Researcher: The target is a DUF6415 family natural product biosynthesis protein from Streptomyces: MTVLVQAHPFQVVSEVDADPGLPIDTVVISESVSIILEPREILPSTALLDLWMSWLSGHFAVLLPSLAAPSSRPPESTDDQLIVGTVDFVRRALERGLPEEAEAAYVQLQELARTCRFLLGLANDVLHGNR

The starting design is an 82-residue minibinder: MSRARRSYRRLRRDLRRVIELAEEIYNDHVIYDVIYRRLRRIAEEDGDEQAAKWARSLRRAYEKGDPDYLLETLKAILRAAA

A model of the two together, with the target as the first chain:
Amino acid sequence: MTVLVQAHPFQVVSEVDADPGLPIDTVVISESVSIILEPREILPSTALLDLWMSWLSGHFAVLLPSLAAPSSRPPESTDDQLIVGTVDFVRRALERGLPEEAEAAYVQLQELARTCRFLLGLANDVLHGNR
Amino acid sequence: MSRARRSYRRLRRDLRRVIELAEEIYNDHVIYDVIYRRLRRIAEEDGDEQAAKWARSLRRAYEKGDPDYLLETLKAILRAAA
Repeated sequence: MTVLVQAHPFQVVSEVDADPGLPIDTVVISESVSIILEPREILPSTALLDLWMSWLSGHFAVLLPSLAAPSSRPPESTDDQLIVGTVDFVRRALERGLPEEAEAAYVQLQELARTCRFLLGLANDVLHGNR
Repeated sequence: MSRARRSYRRLRRDLRRVIELAEEIYNDHVIYDVIYRRLRRIAEEDGDEQAAKWARSLRRAYEKGDPDYLLETLKAILRAAA
């Protein structure tokens, strides 16, 4: 049975796209999240779970700098508190990596995908002038 | 008294925003952690036994792993803190 994997769009992000001021590709991030959160009857393979972890890790690498500017403590607004807590959660989860057991790994990936969607929503608010 | 009013105002602000976001983005850990820390701060810094009780109830709800129950618990705390 062929595992249905929607590869990331073959948009090649050049090394120039790593320069300051690059826009966040919300479509690519949203697609990654939708794929991971799609309801399934069959547990995805370990290889697919590892691929999805690599997608989310890349998305967090783009999202976190736009959200996690250094600031004096404690954060004042509720959204700042949510951002700080979420960034800390994500960094700890990335350091730990996925559990060895595939079922637990899938659960953690689903939580990370929801977290990515959450950060994307907050990043959209910040980028569109809700500052 | 004035301190208590400011603490509960901040708690209600946080609760309203978290509940709004939970219905859109649904992220149990972030929702739990923001409110739990606020309740712990109120309980510890203000000596507020009600906030300590709410913090324990929230942690228990989070540990059940049921997102809808967590959301209902947050809404109940907001109603009680009004």

Where do they meet?

Modeller: All structures and binding outcomes here are computed, not measured. The binder lies against a helical surface. From its first helix, Arg13, Asp14 and Arg17 gather around target Thr78, while Leu21 and Ile25 rest on target Phe118. Its loop residue Asn27 reaches target Thr115. From its second helix, His29, Val30 and Val34 cover target Gln81, Leu82, Thr86 and Phe89.

Researcher: What does the binder substitution Arg13Tyr do?

Modeller: Arg13 hydrogen-bonds to target Thr78. The variant ranks worse than the start. It has no reliable placement on the target, so its new contacts are unknown, but a rigid ring may be unable to follow arginine's flexible reach.

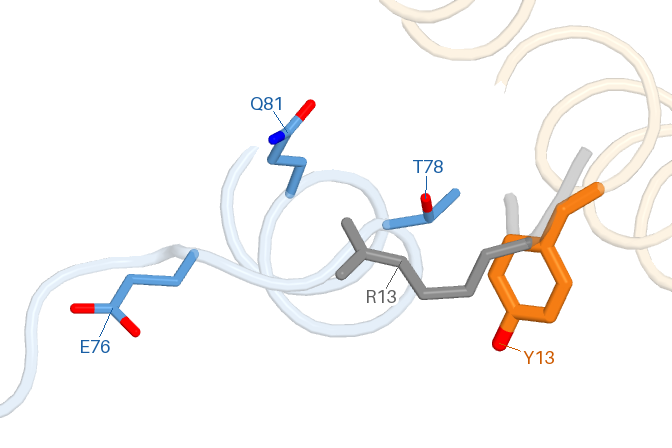
Arg13Tyr near target Glu76, Thr78 and Gln81, with the old side chain gray, the new one orange and target residues blue. Throughout, dashed lines are the polar contacts of just the one model drawn; the text follows the consensus of the predictions, so the two can differ.

Researcher: What about Asp14His, Ile25Glu, Asn27Val and Val30Ile together?

Modeller: On the target, Asp14 hydrogen-bonds to Thr78 and Asn27 to Thr115, while Ile25 touches Phe118 and Val30 meets Leu82 and Thr86. The combination is disfavored by the calculation, and its docking is uncertain. Valine cannot make asparagine's side-chain hydrogen bond, but no substitution can be singled out.

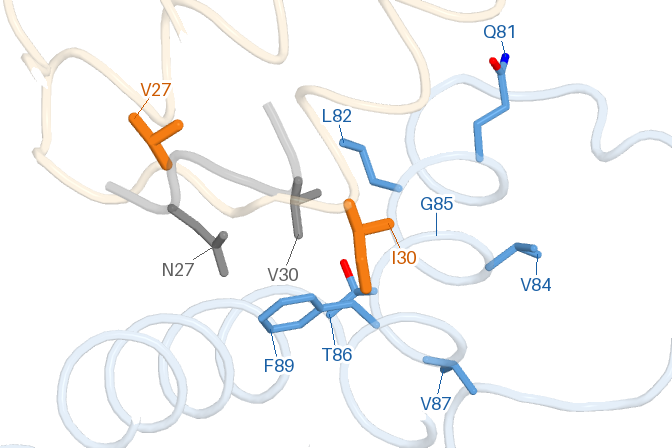
Val30Ile and Asn27Val overlaid on the earlier pose, near target Leu82, Thr86 and Phe89.

Researcher: And Arg17Val?

Modeller: Arg17 lies against target Thr78 and forms a salt bridge with target Asp79. Valine is predicted to weaken binding. No clear arrangement emerges, though losing the charge pair is a plausible cause.

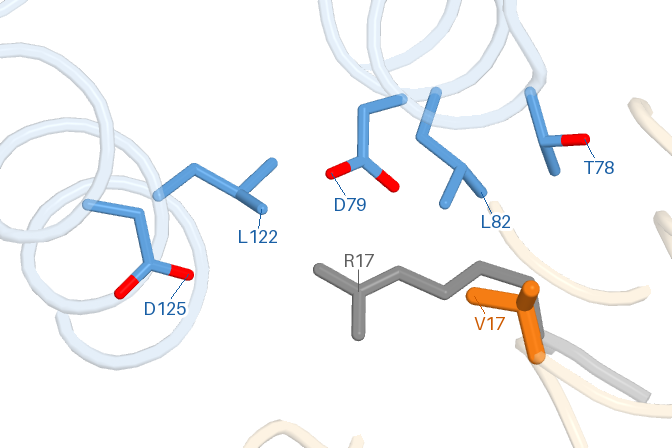
Arg17Val overlaid on the earlier pose, near target Thr78, Asp79 and Leu82.

Researcher: How does Asp14Tyr fare?

Modeller: Asp14 nestles against target Thr78 as well as hydrogen-bonding to it. This variant ranks worse, with its contacts unresolved. A bulky ring may fit poorly where a short carboxylate sits.

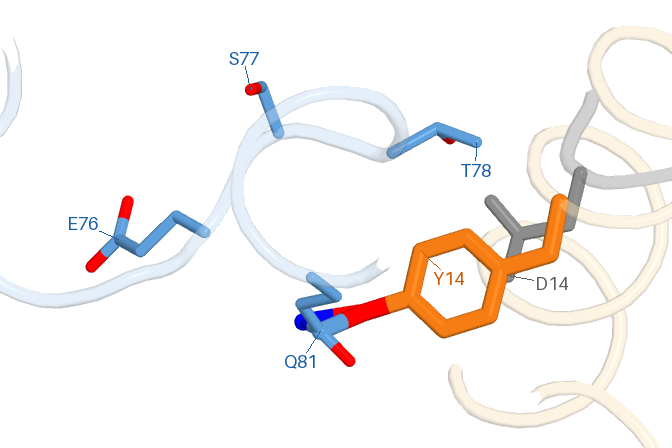
Asp14Tyr beside target Glu76, Ser77, Thr78 and Gln81.

Researcher: What happens with Val30Gly?

Modeller: Val30 sits against target Leu82 and Thr86. Glycine is computed to be unfavorable. The complex is poorly defined, but removing the side chain probably costs nonpolar packing and may loosen the binder's helix.

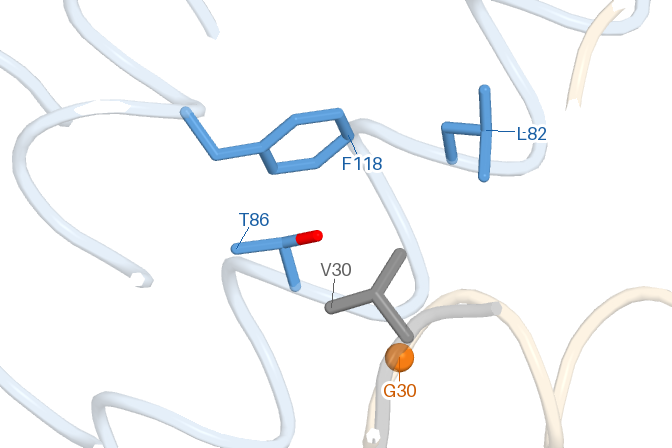
Val30Gly overlaid on the earlier pose, near target Leu82, Thr86 and Phe118.

Researcher: And Arg13Gly, Asp14Glu, Ile25Gly and Val30Asp in one variant?

Modeller: Arg13 and Asp14 hydrogen-bond to target Thr78, Ile25 meets target Phe118, and Val30 covers target Leu82 and Thr86. The set is predicted to be deleterious and has no dependable pose. Helical glycines or a charge beside the target's leucine could each contribute.

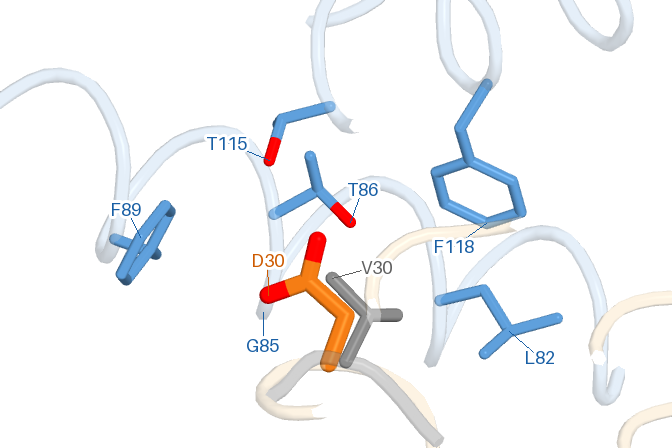
Val30Asp overlaid on the earlier pose, near target Leu82, Gly85, Thr86 and Phe89.

Researcher: What does Leu74Met do?

Modeller: Leu74, in the binder's fourth helix, makes no lasting contact with the target. The variant ranks better and becomes the best design so far, so Met74 is carried forward. Methionine makes no lasting contact either, leaving the gain unexplained.

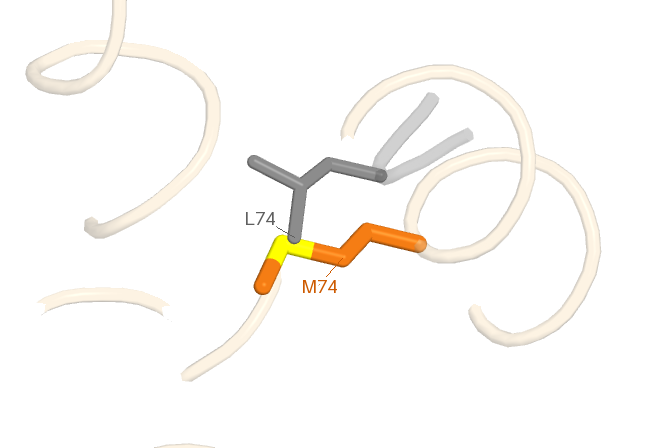
Leu74Met, with no target residue near enough to be drawn.

Researcher: On that background, what about Asp14Glu?

Modeller: Asp14 still touches and hydrogen-bonds to target Thr78. Glutamate ranks far worse than the best design so far, with no trustworthy placement. Because the charge is unchanged, side-chain length probably matters here.

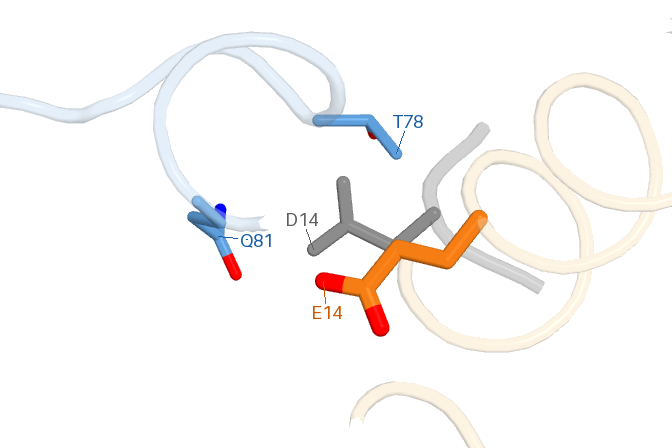
Asp14Glu beside target Thr78 and Gln81.

Researcher: And Ile25Val?

Modeller: Ile25 leans on target Phe118. The substitution is disfavored by the calculation, and its contacts are uncertain. Valine is one carbon smaller and, with these binder neighbours, may reach the ring less well.

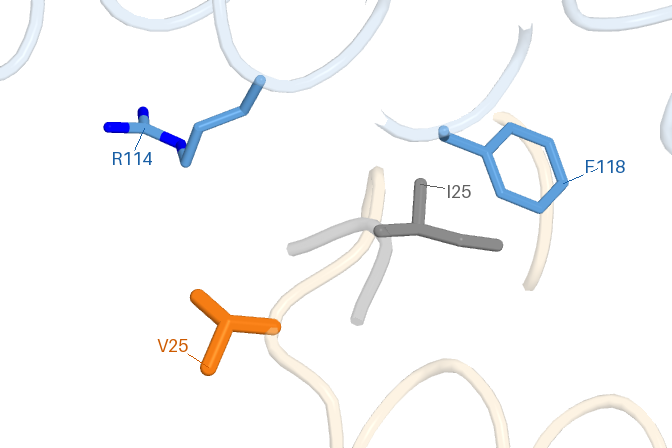
Ile25Val overlaid on the earlier pose, near target Arg114 and Phe118.

Researcher: How about Arg17Tyr?

Modeller: Arg17 touches target Thr78 and pairs with target Asp79. Tyrosine is predicted to weaken binding greatly. Its position is unresolved, but like valine it lacks the positive charge, which suggests that bulk cannot replace the salt bridge.

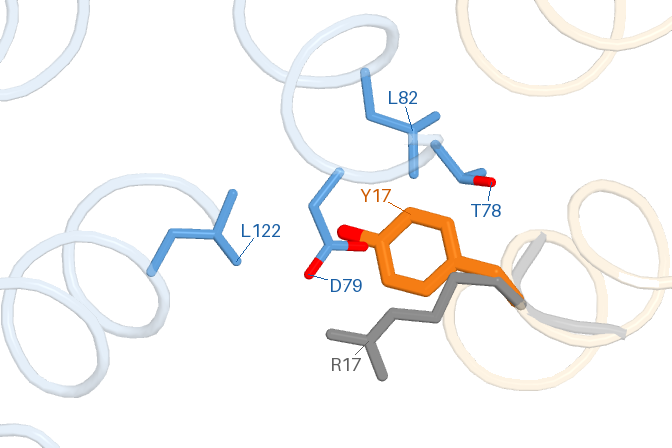
Arg17Tyr overlaid on the earlier pose, near target Thr78, Asp79 and Leu82.

Researcher: What comes of Asp14Ser, Arg17Leu, Val30Tyr and Val34Thr?

Modeller: Asp14 and Arg17 hold the target's Thr78 and Asp79 patch. Val30 now touches target Leu82 and Gly85, and Val34 meets target Gln81 and Leu82. The variant ranks far worse and finds no convincing fit. A lost salt bridge and crowding by tyrosine are possible causes that cannot be separated.

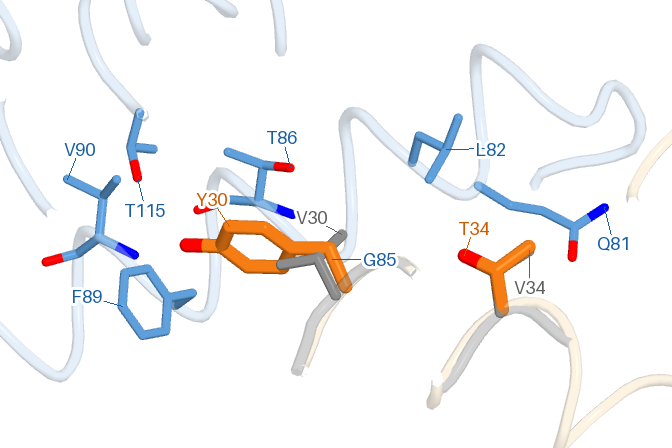
Val30Tyr and Val34Thr overlaid on the earlier pose, near target Gln81, Leu82 and Gly85.

Researcher: And Asp14His, Asn27Lys, His29Leu and Arg38Ser?

Modeller: Asp14 and Asn27 hydrogen-bond to target Thr78 and Thr115, respectively. His29 only grazes target Phe89, and Arg38, in the second helix, brushes target Glu76 and Gln81. The set is computed to be strongly unfavorable. Its geometry is uncertain, though disruption of those hydrogen bonds may contribute.

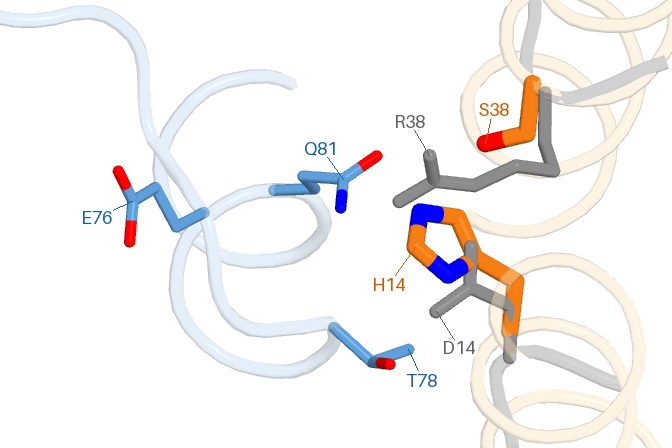
Asp14His and Arg38Ser overlaid on the earlier pose, near target Glu76, Thr78 and Gln81.

Researcher: What about Arg13Gly, Asp14Ser, Ile25Glu and Tyr26Asn?

Modeller: Arg13 now just skims target Thr78, while Asp14 hydrogen-bonds to it. Ile25 rests on target Phe118, and the loop's Tyr26 on target Arg114. This variant is strongly disfavored by the calculation, with no settled pose. It may disturb both ends of the interface at once.

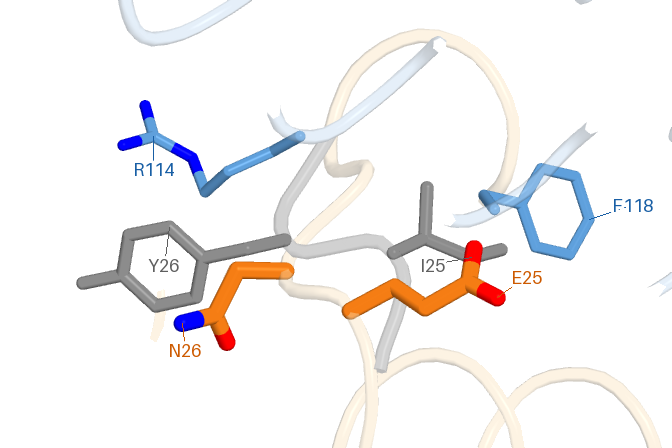
Ile25Glu and Tyr26Asn overlaid on the earlier pose, near target Arg114 and Phe118.

Researcher: How do Arg17Glu, Val18Ile, Glu24Trp and Tyr26Phe fare?

Modeller: Arg17 pairs with target Asp79, Val18 in the first helix touches target Leu82, and Tyr26 meets target Arg114. Glu24 has no consistent target partner. The combination is predicted to be highly deleterious, and its contacts cannot be assigned. Repulsion between binder Glu17 and target Asp79 is plausible, but is not isolated here.

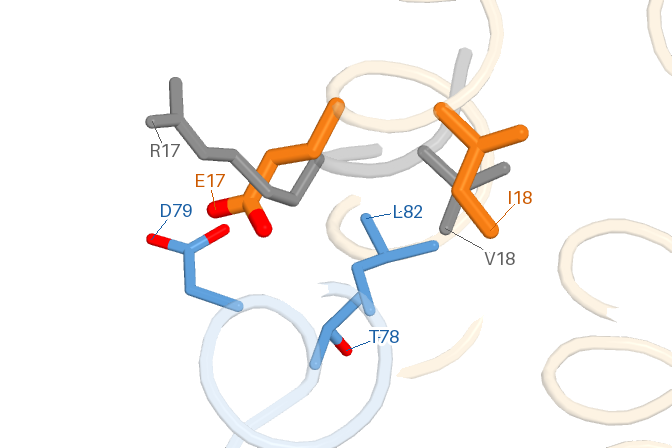
Arg17Glu and Val18Ile beside target Thr78, Asp79 and Leu82.

Researcher: And Glu23Asp, Glu24Gln, Ile25Val and Tyr26Gly?

Modeller: Glu23 and Glu24, late in the first helix, have no consistent target partners. Ile25 touches target Phe118, and Tyr26 target Arg114. The variant ranks far better and becomes the best design so far, with all four substitutions carried forward.

Asp23 still has no regular target contact, but Gln24 lies against target Phe118, Val25 touches target Leu82 and Phe118, and the Gly26 backbone hydrogen-bonds to target Arg114. Binder Leu21 also gains target Leu82, and binder Asn27 gains target Glu111. Glycine allows backbone shapes that other residues resist, so the loop and helix may settle more closely, although no single substitution can take the credit. Ile25Val alone ranks worse, so its effect appears to depend on its neighbours or to be outweighed by them.

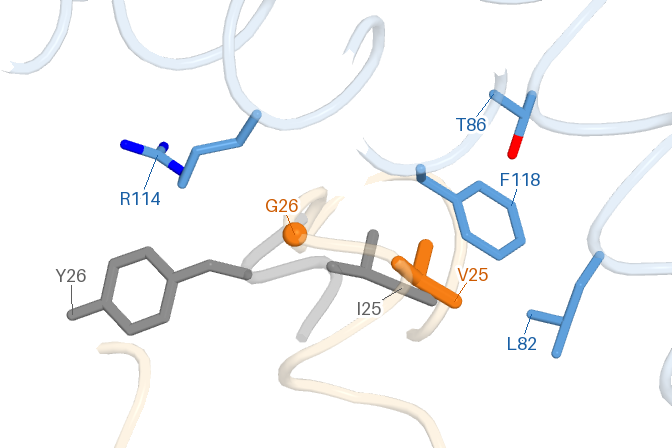
Ile25Val and Tyr26Gly beside target Leu82, Thr86, Arg114 and Phe118.

Researcher: From there, what does Val30Ile do?

Modeller: Val30 now fits against target Leu82, Gly85, Thr86 and Phe89. Isoleucine ranks far worse. It loses target Leu82 while keeping the others, and binder Val18 and Leu21 lose that leucine too. The extra carbon may wedge the binder away from it.

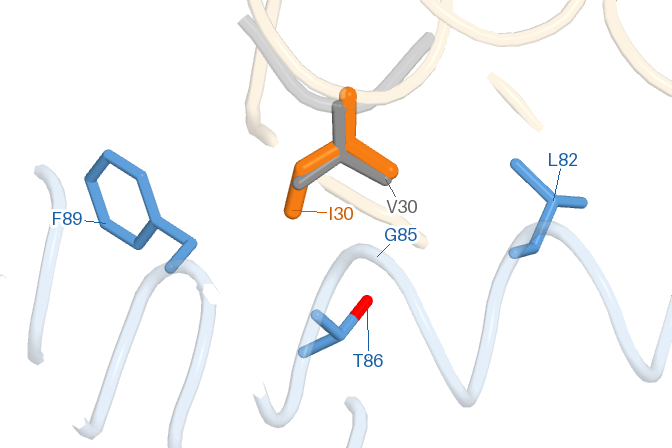
Val30Ile beside target Leu82, Gly85, Thr86 and Phe89.

Researcher: And Val30Glu?

Modeller: Val30 starts in the same niche between target Leu82 and Phe89. Glutamate is predicted to weaken binding sharply, leaving no reliable pose. Burying a longer, charged side chain against this largely nonpolar patch is probably costly.

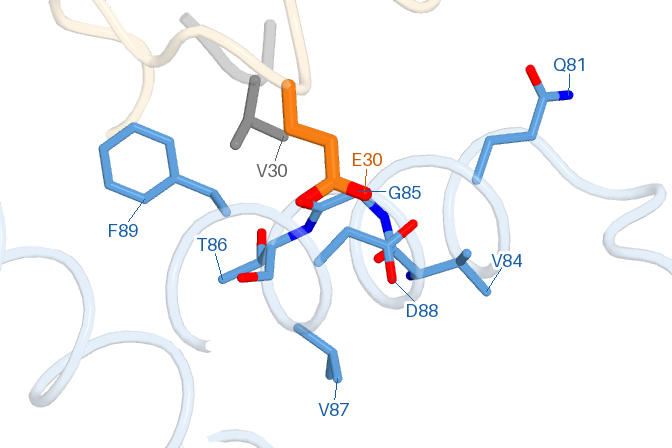
Val30Glu overlaid on the earlier pose, near target Gly85, Thr86, Asp88 and Phe89.

Researcher: Which design is best overall?

Modeller: The one carrying Glu23Asp, Glu24Gln, Ile25Val, Tyr26Gly and Leu74Met. It ranks far better than the start, and its interface is predicted with confidence: MSRARRSYRRLRRDLRRVIELADQVGNDHVIYDVIYRRLRRIAEEDGDEQAAKWARSLRRAYEKGDPDYLLETMKAILRAAA

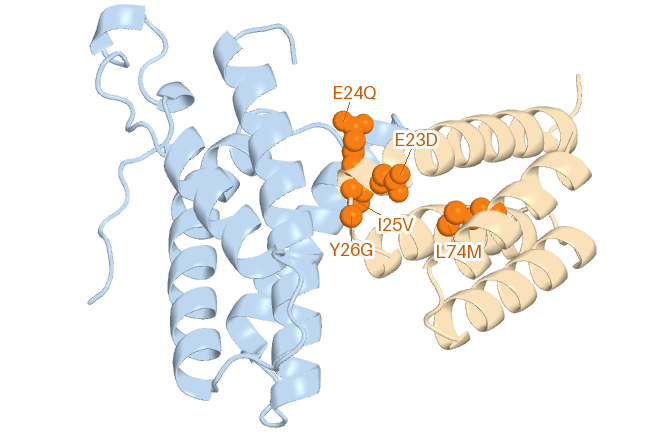
The final complex, with the target pale blue, the binder pale orange and side chains that differ from the start as orange spheres.

Researcher: What does this target want from a binder?

Modeller: The predictions favor a nonpolar centre, with binder Val18, Leu21, Val25, Val30 and Val34 around target Leu82. At one edge, they favor a short aspartate at binder position 14 for target Thr78 and a positive arginine at 17 for target Asp79. At the other, they favor Asp23, Gln24, Val25 and Gly26 as a group, which covers target Phe118 and offers backbone to target Arg114. Nearby, binder Asn27 hydrogen-bonds to target Thr115, and binder His29 rests on target Phe89.

They disfavor tyrosine at binder position 13, a larger side chain at 14, loss of the positive charge at 17, and shortening Ile25 on its own. At position 30 they favor keeping valine, since glycine, glutamate and even the closely related isoleucine all rank worse.